A histidine here, a lysine there: reading a predicted interface on a bulb-type lectin domain

The chain of this target ends in a tyrosine, and that last residue is the landmark of the binding site. It sits on a loose tail, offering a broad aromatic ring with a polar hydroxyl at its edge. The target is a bulb-type lectin domain-containing protein from Streptomyces, a family best known for binding sugars. Every structure and every verdict below is computed, and nothing here has been tested at the bench.

The target sequence: MTIVKKTLRRTAGAVAAGLLALAGTLAGSGTAQAAYDGGTHTLWGDEPLYPGWHVSTDYARLIMQGDGNLVFYRTMNAGDWSRATPMWASNTVGCGAKAVMKNDGRLVVYAADGVRECSSRGWYKGGSAYACLQVTNEQGLSIWYTNRQCGTFSGMTARSFTQTSRDIIQSDLY

The starting binder, a 76-residue bundle of three helices: MTVEEIIFKILSKLGSDGYIVAFKVKKKGLEKKYKKPLKKLKKLYKQAKEEEDLEEIVKLAEEHNKIVEKILKELQ

Predicted complex (target, then binder):
Amino acid sequence: MTIVKKTLRRTAGAVAAGLLALAGTLAGSGTAQAAYDGGTHTLWGDEPLYPGWHVSTDYARLIMQGDGNLVFYRTMNAGDWSRATPMWASNTVGCGAKAVMKNDGRLVVYAADGVRECSSRGWYKGGSAYACLQVTNEQGLSIWYTNRQCGTFSGMTARSFTQTSRDIIQSDLY
Amino acid sequence: MTVEEIIFKILSKLGSDGYIVAFKVKKKGLEKKYKKPLKKLKKLYKQAKEEEDLEEIVKLAEEHNKIVEKILKELQ
């Protein structure tokens, strides 16, 4: 296990100083995708989020909580989720047991039996090759229906193609 | 860490802070009161995204942060 070192920079800018507290972001083990790119993270292909699992960037996180709620957070301090703001939720406290970005195009929170749907967001992808849940620092939380793979920043440029559509769950102020 | 990575982290924070502040203002029904400072935050963020000089980006980010902190203190 590599020890994550807190690094403090002496700068005149409060923004630069606030970027260096990284130790807390990685404590949320159990992500459906093990890798972070810092700015974009994508979930697809019927992969589940079990309680405690999350899809995160430095500043944005979708987490399947132990209370059964699926919640999207933003933070003002990279990796510090203790002060994060809940920006959207599935409202499935007491019902939900896992979340799945379905290959059919829907984000579903299932009850413990794996069958009953506590909530559903999005719509069927139709003729699109992919339905991808994307978490980004800038655009927040979206479901993409596209013929292009929703990966890093390239997913954001897919908007120039007519075969791409998006259900924006949370990004309503920029 | 490269200059480009530093710039990316700064811009990511400015965007996130702006979304959080605007969301909190909206939740409290105070959009009219904060219209001008929220517009200024959006302008500073756009200017920072278009800037290439790290020192200038830091100056824009510091101005952005002062407005964010002021709004958050007032919203307590």
């Amino acid at each position: 296990m590599t020890i994550v070192k807190k690094t403090l920079r002496r700068t005149a800018g409060a923004v630069a100083a606030g970027l260096l507290a990284l130790a807390g972001t990685l404590a949320g083990s159990g992500t459906a995708q093990a890798a972070y790119d810092g700015g974009t993270h994508t979930l697809w292909g019927d992969e589940p989020l079990y309680p405690g699992w999350h899809v995160s960037t430095d500043y944005a996180r979708l987490i399947m909580q132990g209370d059964g709620n699926l919640v999207f957070y933003r933070t003002m301090n990279a990796g510090d989720w203790s002060r994060a703001t809940p920006m959207w939720a599935s409202n499935t406290v007491g019902c939900g047991a896992k979340a799945v970005m379905k290959n059919d195009g829907r984000l579903v929170v299932y009850a413990a039996d794996g069958v009953r749907e506590c909530s559903s967001r999005g719509w069927y992808k139709g003729g699109s090759a992919y339905a991808c849940l994307q978490v980004t620092n800038e655009q927040g939380l979206s479901i993409w229906y596209t013929n292009r793979q929703c990966g890093t920043f390239s997913g954001m440029t897919a908007r120039s193609f007519t075969q791409t559509s998006r259900d924006i769950i949370q990004s309503d102020l920029y | 860490m490269t200059v480009e990575e530093i710039i990316f982290k700064i811009l990511s924070k400015l965007g996130s802070d702006g979304y959080i502040v605007a969301f909190k203002v909206k939740k409290k029904g105070l959009e009219k009161k904060y219209k001008k400072p929220l517009k200024k935050l959006k302008k500073l963020y756009k200017q920072a995204k278009e800037e290439e000089d790290l020192e200038e980006i830091v100056k824009l980010a510091e101005e952005h942060n002062k407005i964010v902190e002021k709004i958050l203190k007032e919203l307590q």

The tail tyrosine is Tyr174. In the starting model, the binder's Tyr19, Lys42 and Tyr45 surround it. The binder's first helix does most of the work, with Ser12, Lys13 and Ser16 against the target's Tyr59, and Ile20 over Arg74, Thr75 and Met76. Each variant below is compared with the best sequence so far, the parent sequence.

The first variant carries two mutations on helix 3, glutamate 62 to glutamine and valine 68 to alanine. If they are made, the binder is predicted to bind the target worse, so the parent sequence stays. Both residues only graze the target to begin with, Glu62 near Ala14 and Val68 near Met76, and both replacements lose even that. The pose shifts, and the binder's Ser16 swaps a hydrogen bond to the backbone of Thr75 for one to Arg74. These small changes don't clearly explain the drop.

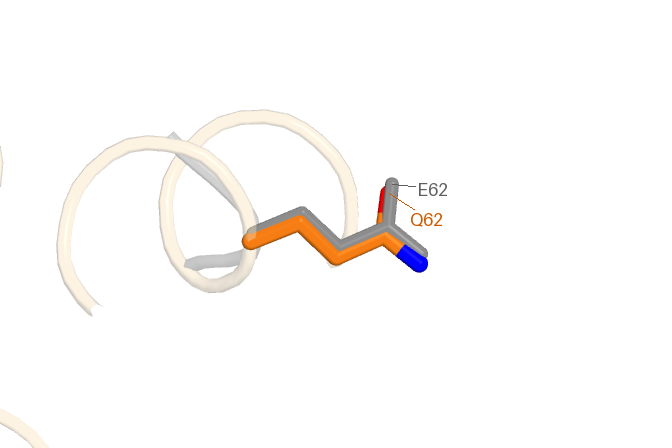
Close-up of glutamate 62 to glutamine, old side chain gray and new one orange, with no target residue (blue) close enough to be drawn. Throughout, dashed lines are the polar contacts of just the one model drawn; a bond that most other predictions lack is treated as absent in the text.

The next variant changes two residues on helix 1: isoleucine 20 to leucine and phenylalanine 23 to isoleucine. The pair appears strongly detrimental to binding in the prediction, and the parent sequence is kept. Ile20 had rested on Arg74, Thr75 and Met76, and Phe23 on Thr85 and Met87. With the mutations, the model no longer settles on a trustworthy placement. All the side chains involved are greasy, so shape may matter more than polarity here, but the two effects can't be separated.

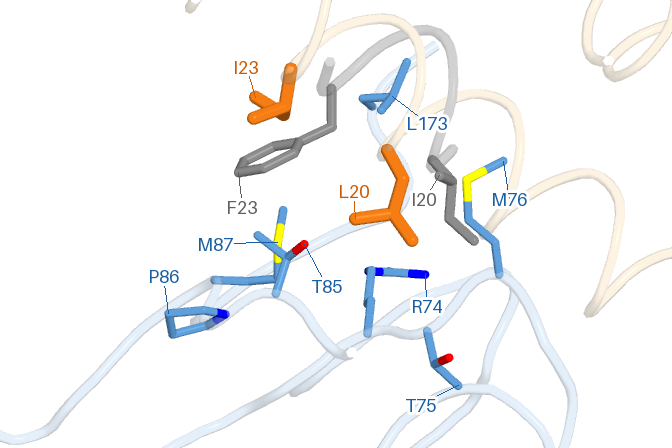
Close-up of isoleucine 20 to leucine and phenylalanine 23 to isoleucine, with target residues including Arg74, Met76, Thr85 and Met87.

Another variant combines aspartate 17 to leucine on helix 1 with alanine 61 to leucine on helix 3. The likely effect is that predicted binding gets weaker, and the parent sequence is unchanged. Leu17 still lies against Met76, as Asp17 did, and residue 61 has no lasting contact either way. Phe8 loses its contact with Gly38 as the pose shifts. Leucine should be at ease beside methionine, so the contact at 17 doesn't account for the result.

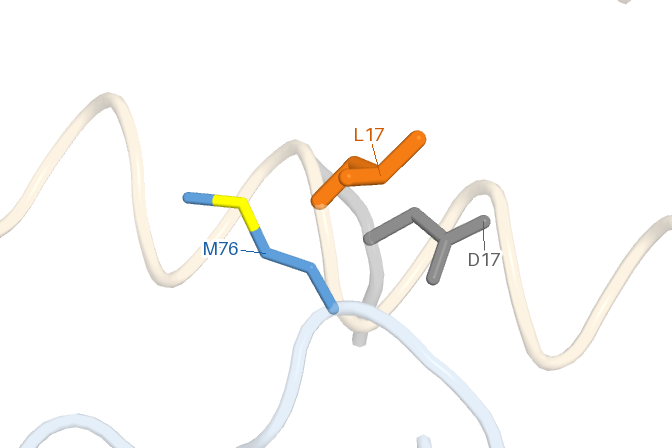
Close-up of aspartate 17 to leucine beside the target's Met76.

Two charged positions on helix 1 change next: lysine 9 to glutamate and aspartate 17 to glutamate. Together they are predicted to be favorable for binding, and this variant becomes the parent sequence. That is a surprise at position 9, where Lys9 had a salt bridge with the target's Asp58 and Glu9 now sits near that same negative charge. Glu17 keeps the contact with Met76. Ile20 gains Thr85, while Tyr19 lets go of Ser171 and Leu173, and Ala22 also loses Leu173. The contacts don't explain the gain.

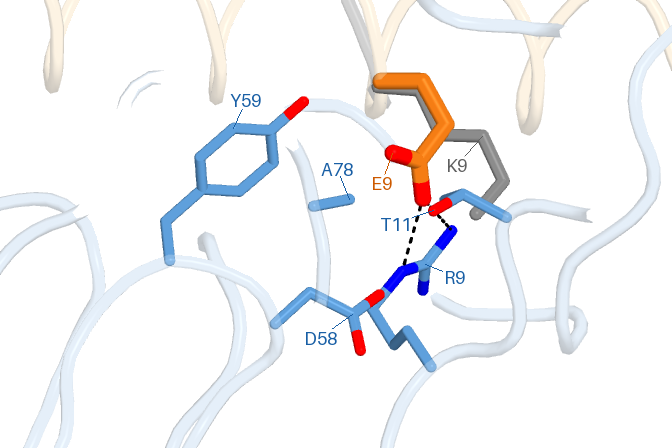
Close-up of lysine 9 to glutamate, with the target's Arg9, Thr11, Asp58, Tyr59 and Ala78.

The following variant has glycine 15 to isoleucine and tyrosine 19 to histidine, both facing the tail. Given these mutations, the binder will likely bind the target better, by prediction, and they are carried into the parent sequence. Gly15 had barely met Tyr174, whereas Ile15 presses on Asn137, Glu138 and Tyr174. Tyr19 had hydrogen bonds to Asp172 and to the backbone of Glu138. His19 bonds to the backbones of Glu138, Asp172 and Leu173, and still lies against Arg74 and Tyr174. Lys42 and Ala22 also reach Leu173, though Phe8 loses Gly38. The added greasy surface at 15 probably suits the tyrosine ring, but the variant doesn't show which mutation matters more.

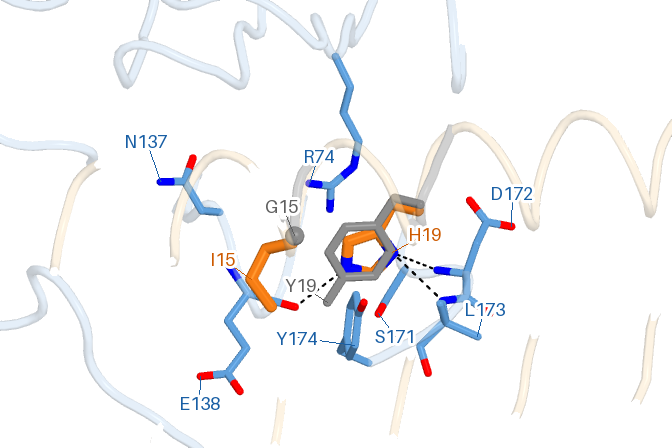
Close-up of tyrosine 19 to histidine and glycine 15 to isoleucine, with target residues including Arg74, Glu138, Asp172, Leu173 and Tyr174.

Now leucine 14 to tryptophan is paired with phenylalanine 23 to leucine. The consequence for complex formation is, by prediction, no real difference, and the parent sequence stays as it is. Trp14 only brushes Tyr174, just as Leu14 did. Leu23 holds on to Met87 and Asp172 but gives up Thr85. Phe8 gains Tyr36 and Leu41 gains Leu173. The modest contact changes fit a flat result, though opposing effects could also cancel.

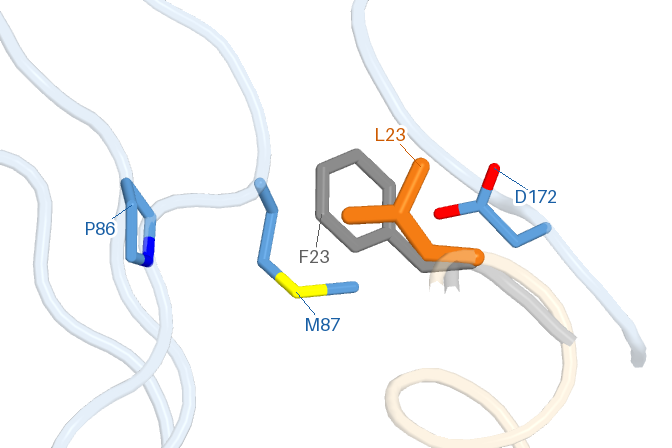
Close-up of phenylalanine 23 to leucine, with the target's Pro86, Met87 and Asp172.

The next variant enlarges two small residues, serine 12 to asparagine and glycine 18 to glutamate. If both are made, the binder is expected to bind the target far worse, so the parent sequence stands. Ser12 had packed against Tyr59 and formed a hydrogen bond to Asn137, and Gly18 lay close to Leu173 and Tyr174. The variant gives no reliable placement from which to read new contacts. Extra bulk in a close-fitting helix face is a plausible cause, at either position or both.

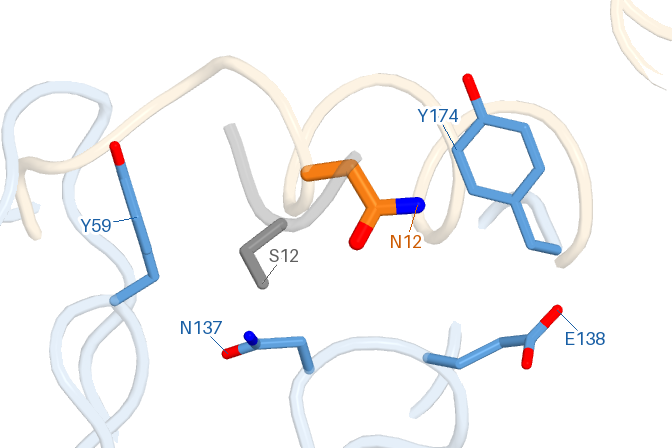
Close-up of serine 12 to asparagine, with the target's Tyr59, Asn137, Glu138 and Tyr174.

Lysine 13 to phenylalanine and isoleucine 15 to lysine come together in the next variant. The pair appears detrimental to binding in the prediction, and the parent sequence is retained. Lys13 had combined contact with Tyr59 with hydrogen bonds to Asn77 and to the backbone of Met76. Phe13 touches Tyr59 and Met76 but makes neither bond. Lys15 gains a salt bridge with Glu138 and loses Asn137, while His19 drops its bond to the backbone of Leu173. The likeliest cost is at 13, where a purely greasy ring can't replace lysine's hydrogen bonds.

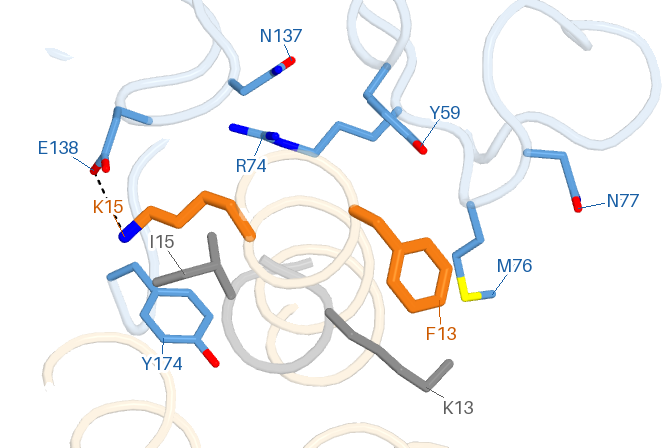
Close-up of isoleucine 15 to lysine and lysine 13 to phenylalanine, with target residues including Tyr59, Met76, Asn77, Glu138 and Tyr174.

A further variant changes methionine 1 to glutamate, just ahead of helix 1, and glutamate 9 to lysine. The likely effect is that predicted binding gets much weaker, and the parent sequence remains. Met1 had rested on the target's Leu8, and Glu9 on Thr7, close to Asp58. No dependable placement comes back. A charge in place of methionine is a poor match for Leu8, which may contribute. Lysine at 9 should attract Asp58, yet that isn't enough to rescue this combination.

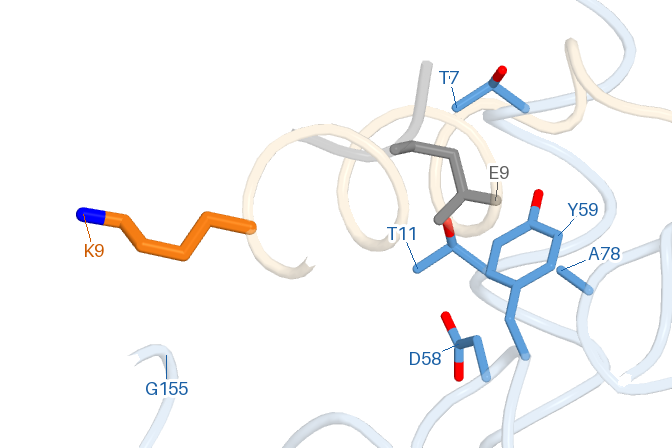
Close-up of glutamate 9 to lysine, with target residues including Thr7, Thr11, Asp58 and Tyr59.

Three mutations arrive at once in the next variant: isoleucine 7 to arginine, phenylalanine 23 to histidine and histidine 64 to glycine. The set is predicted to be favorable for binding and becomes the parent sequence. Residue 7 has no lasting target contact before or after, and His64 had only skimmed Tyr174. Phe23 had packed against Thr85, Met87 and Asp172. His23 keeps Met87 and Asp172 and adds hydrogen bonds to Asp172 and to the backbone of Pro86. A polar ring plausibly suits this mixed patch, though no variant tests it alone.

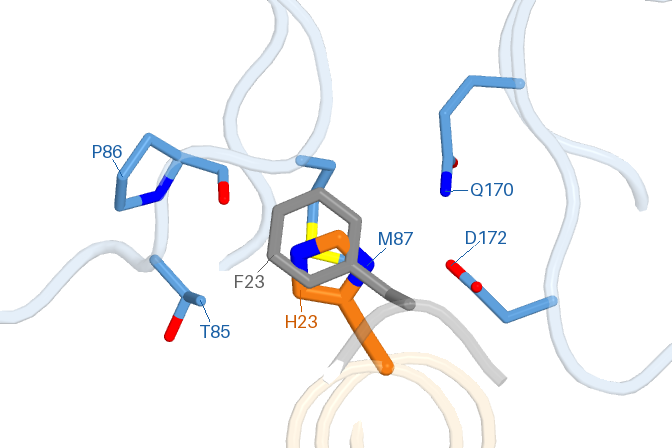
Close-up of phenylalanine 23 to histidine, with the target's Thr85, Pro86, Met87, Gln170 and Asp172.

Helix 1 also hosts the next three mutations: phenylalanine 8 to alanine, isoleucine 15 to phenylalanine and alanine 22 to arginine. With them, the binder will likely bind the target far worse, by prediction, and the parent sequence is kept. Phe8 had covered Tyr36, Gly38 and Gly39, and Ala8 reaches none of them. Phe15 meets the same three residues as Ile15. Arg22 leaves Asp172 and Leu173 for Tyr174, while His19 loses its bond to the backbone of Glu138 and His23 its bond to Asp172. Losing the large ring at 8 probably hurts, but the blame may be shared.

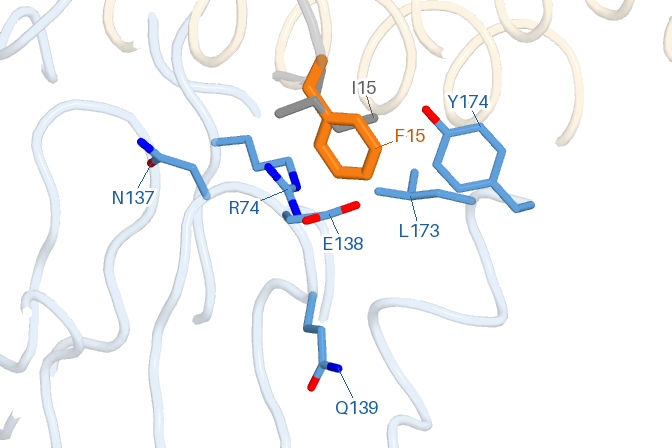
Close-up of isoleucine 15 to phenylalanine, with target residues including Asn137, Glu138, Leu173 and Tyr174.

The next variant brings isoleucine 6 to valine, arginine 7 to glutamate and leucine 72 to asparagine. The consequence for complex formation is, by prediction, a large loss, and the parent sequence holds. Residues 6 and 7 had no steady target contact. Leu72, on helix 3, had packed against Met76, and a polar asparagine is a weaker partner for that greasy side chain. That is a possible reason, but the variant yields no trustworthy pose to confirm it.

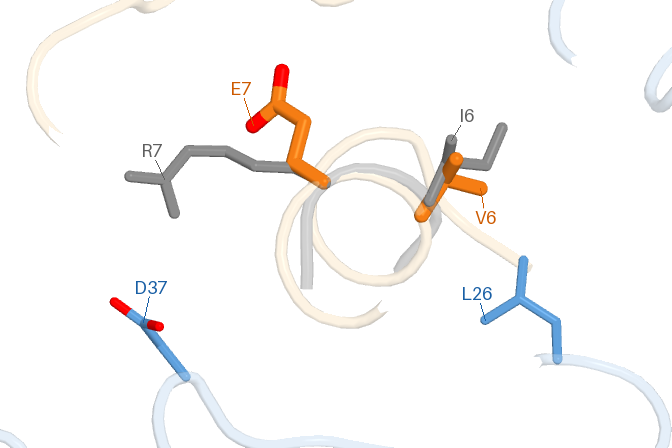
Close-up of isoleucine 6 to valine and arginine 7 to glutamate, with the target's Leu26 and Asp37.

Histidine 23 to aspartate is then joined by leucine 38 to valine on helix 2. If both are made, the binder is predicted to bind the target far worse, leaving the parent sequence in place. His23 had bonded to Asp172 and the backbone of Pro86, while Leu38 had just met Leu173. Again the model finds no convincing placement. Aspartate would set a negative charge near the target's own Asp172, a likely source of repulsion.

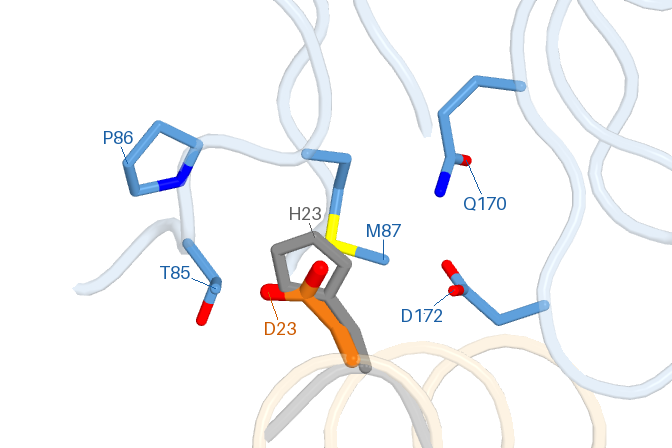
Close-up of histidine 23 to aspartate, with target residues including Pro86, Met87 and Asp172.

Another variant combines isoleucine 15 to lysine, histidine 19 to tyrosine and histidine 23 to phenylalanine. The trio appears severely detrimental to binding in the prediction, and the parent sequence survives. The binder settles in a different pose. Lys15 now meets Met87 and the backbone of Pro86, Tyr19 moves to Arg74, Met76 and Met87, and Phe23 lands on Tyr59, Met76 and Asn137. The old contacts of all three with the tail are gone, which probably matters, but no single mutation can be blamed.

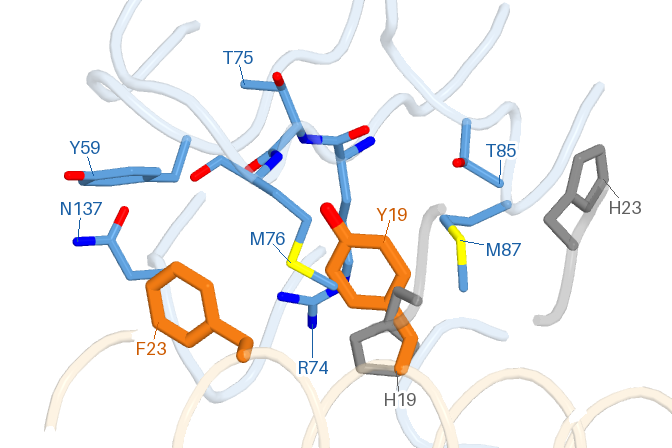
Close-up of histidine 19 to tyrosine and histidine 23 to phenylalanine, with target residues including Tyr59, Arg74, Met76 and Met87.

Lysine 13 to tyrosine and isoleucine 15 to methionine make up the next variant. The likely effect is that predicted binding gets much weaker, so the parent sequence is unchanged. Lys13 had lain against Leu22 and Tyr59, with hydrogen bonds to Asn77 and the backbone of Met76, and Ile15 had covered Asn137, Glu138 and Tyr174. No reliable pose shows what replaces them. Losing lysine's positive, bonding side chain is a reasonable suspect, though the change at 15 may contribute.

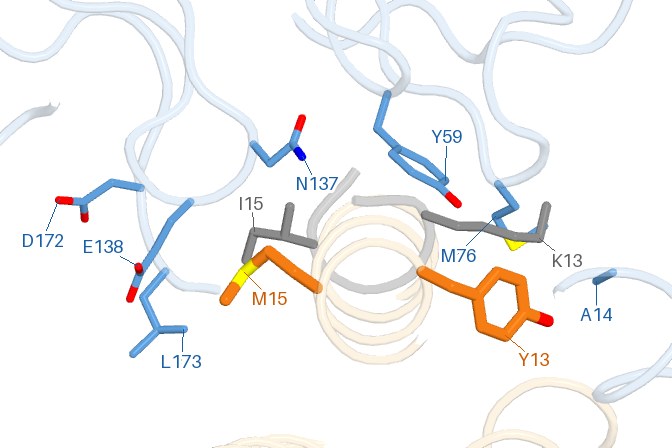
Close-up of lysine 13 to tyrosine and isoleucine 15 to methionine, with target residues including Tyr59, Met76, Asn137 and Glu138.

That closes the series. The overall best is the variant that brought in Arg7, His23 and Gly64, on top of Glu9, Glu17, Ile15 and His19. It is predicted to bind far better than the starting design, with a confidently modelled interface.

The best design: MTVEEIRFEILSKLISEGHIVAHKVKKKGLEKKYKKPLKKLKKLYKQAKEEEDLEEIVKLAEEGNKIVEKILKELQ

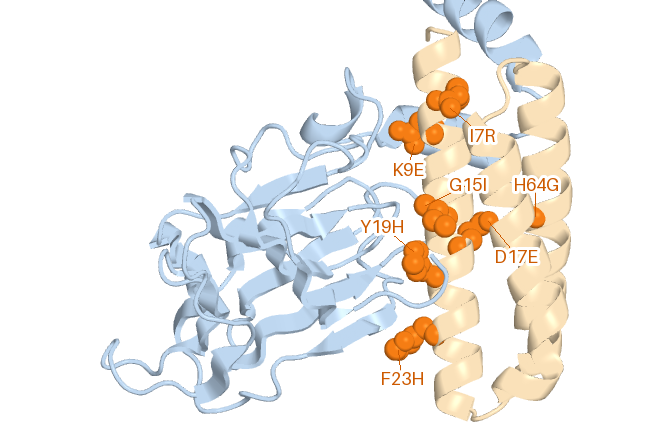
The whole final complex, target pale blue and binder pale orange, with side chains that differ from the start shown as orange spheres.

What does this target want from a binder? The predictions favor one well-fitted helix, supported by the other two. Near the tail, they favor a greasy isoleucine at 15 and a histidine at 19, with Lys42, Tyr45 and Lys49 of helix 2 alongside, the last in a salt bridge with Glu138. At 23 they favor a ring that can also hydrogen bond. Leucine there came out even, in company with another change, while aspartate beside Asp172 looks like one to avoid.

Around Tyr59, the predictions favor a small serine at 12 and a lysine at 13. Both aromatic replacements at 13 did worse, though each came with a change at 15. Over Met76, they favor isoleucine at 20, leucine at 72 and an acid at 17, and a large aromatic at 8 covers Tyr36 and the glycines. Glutamate at 9 is accepted despite Asp58, for reasons the contacts leave open. Most of these mutations were made in groups, so each preference is a lead to test alone, not a settled rule.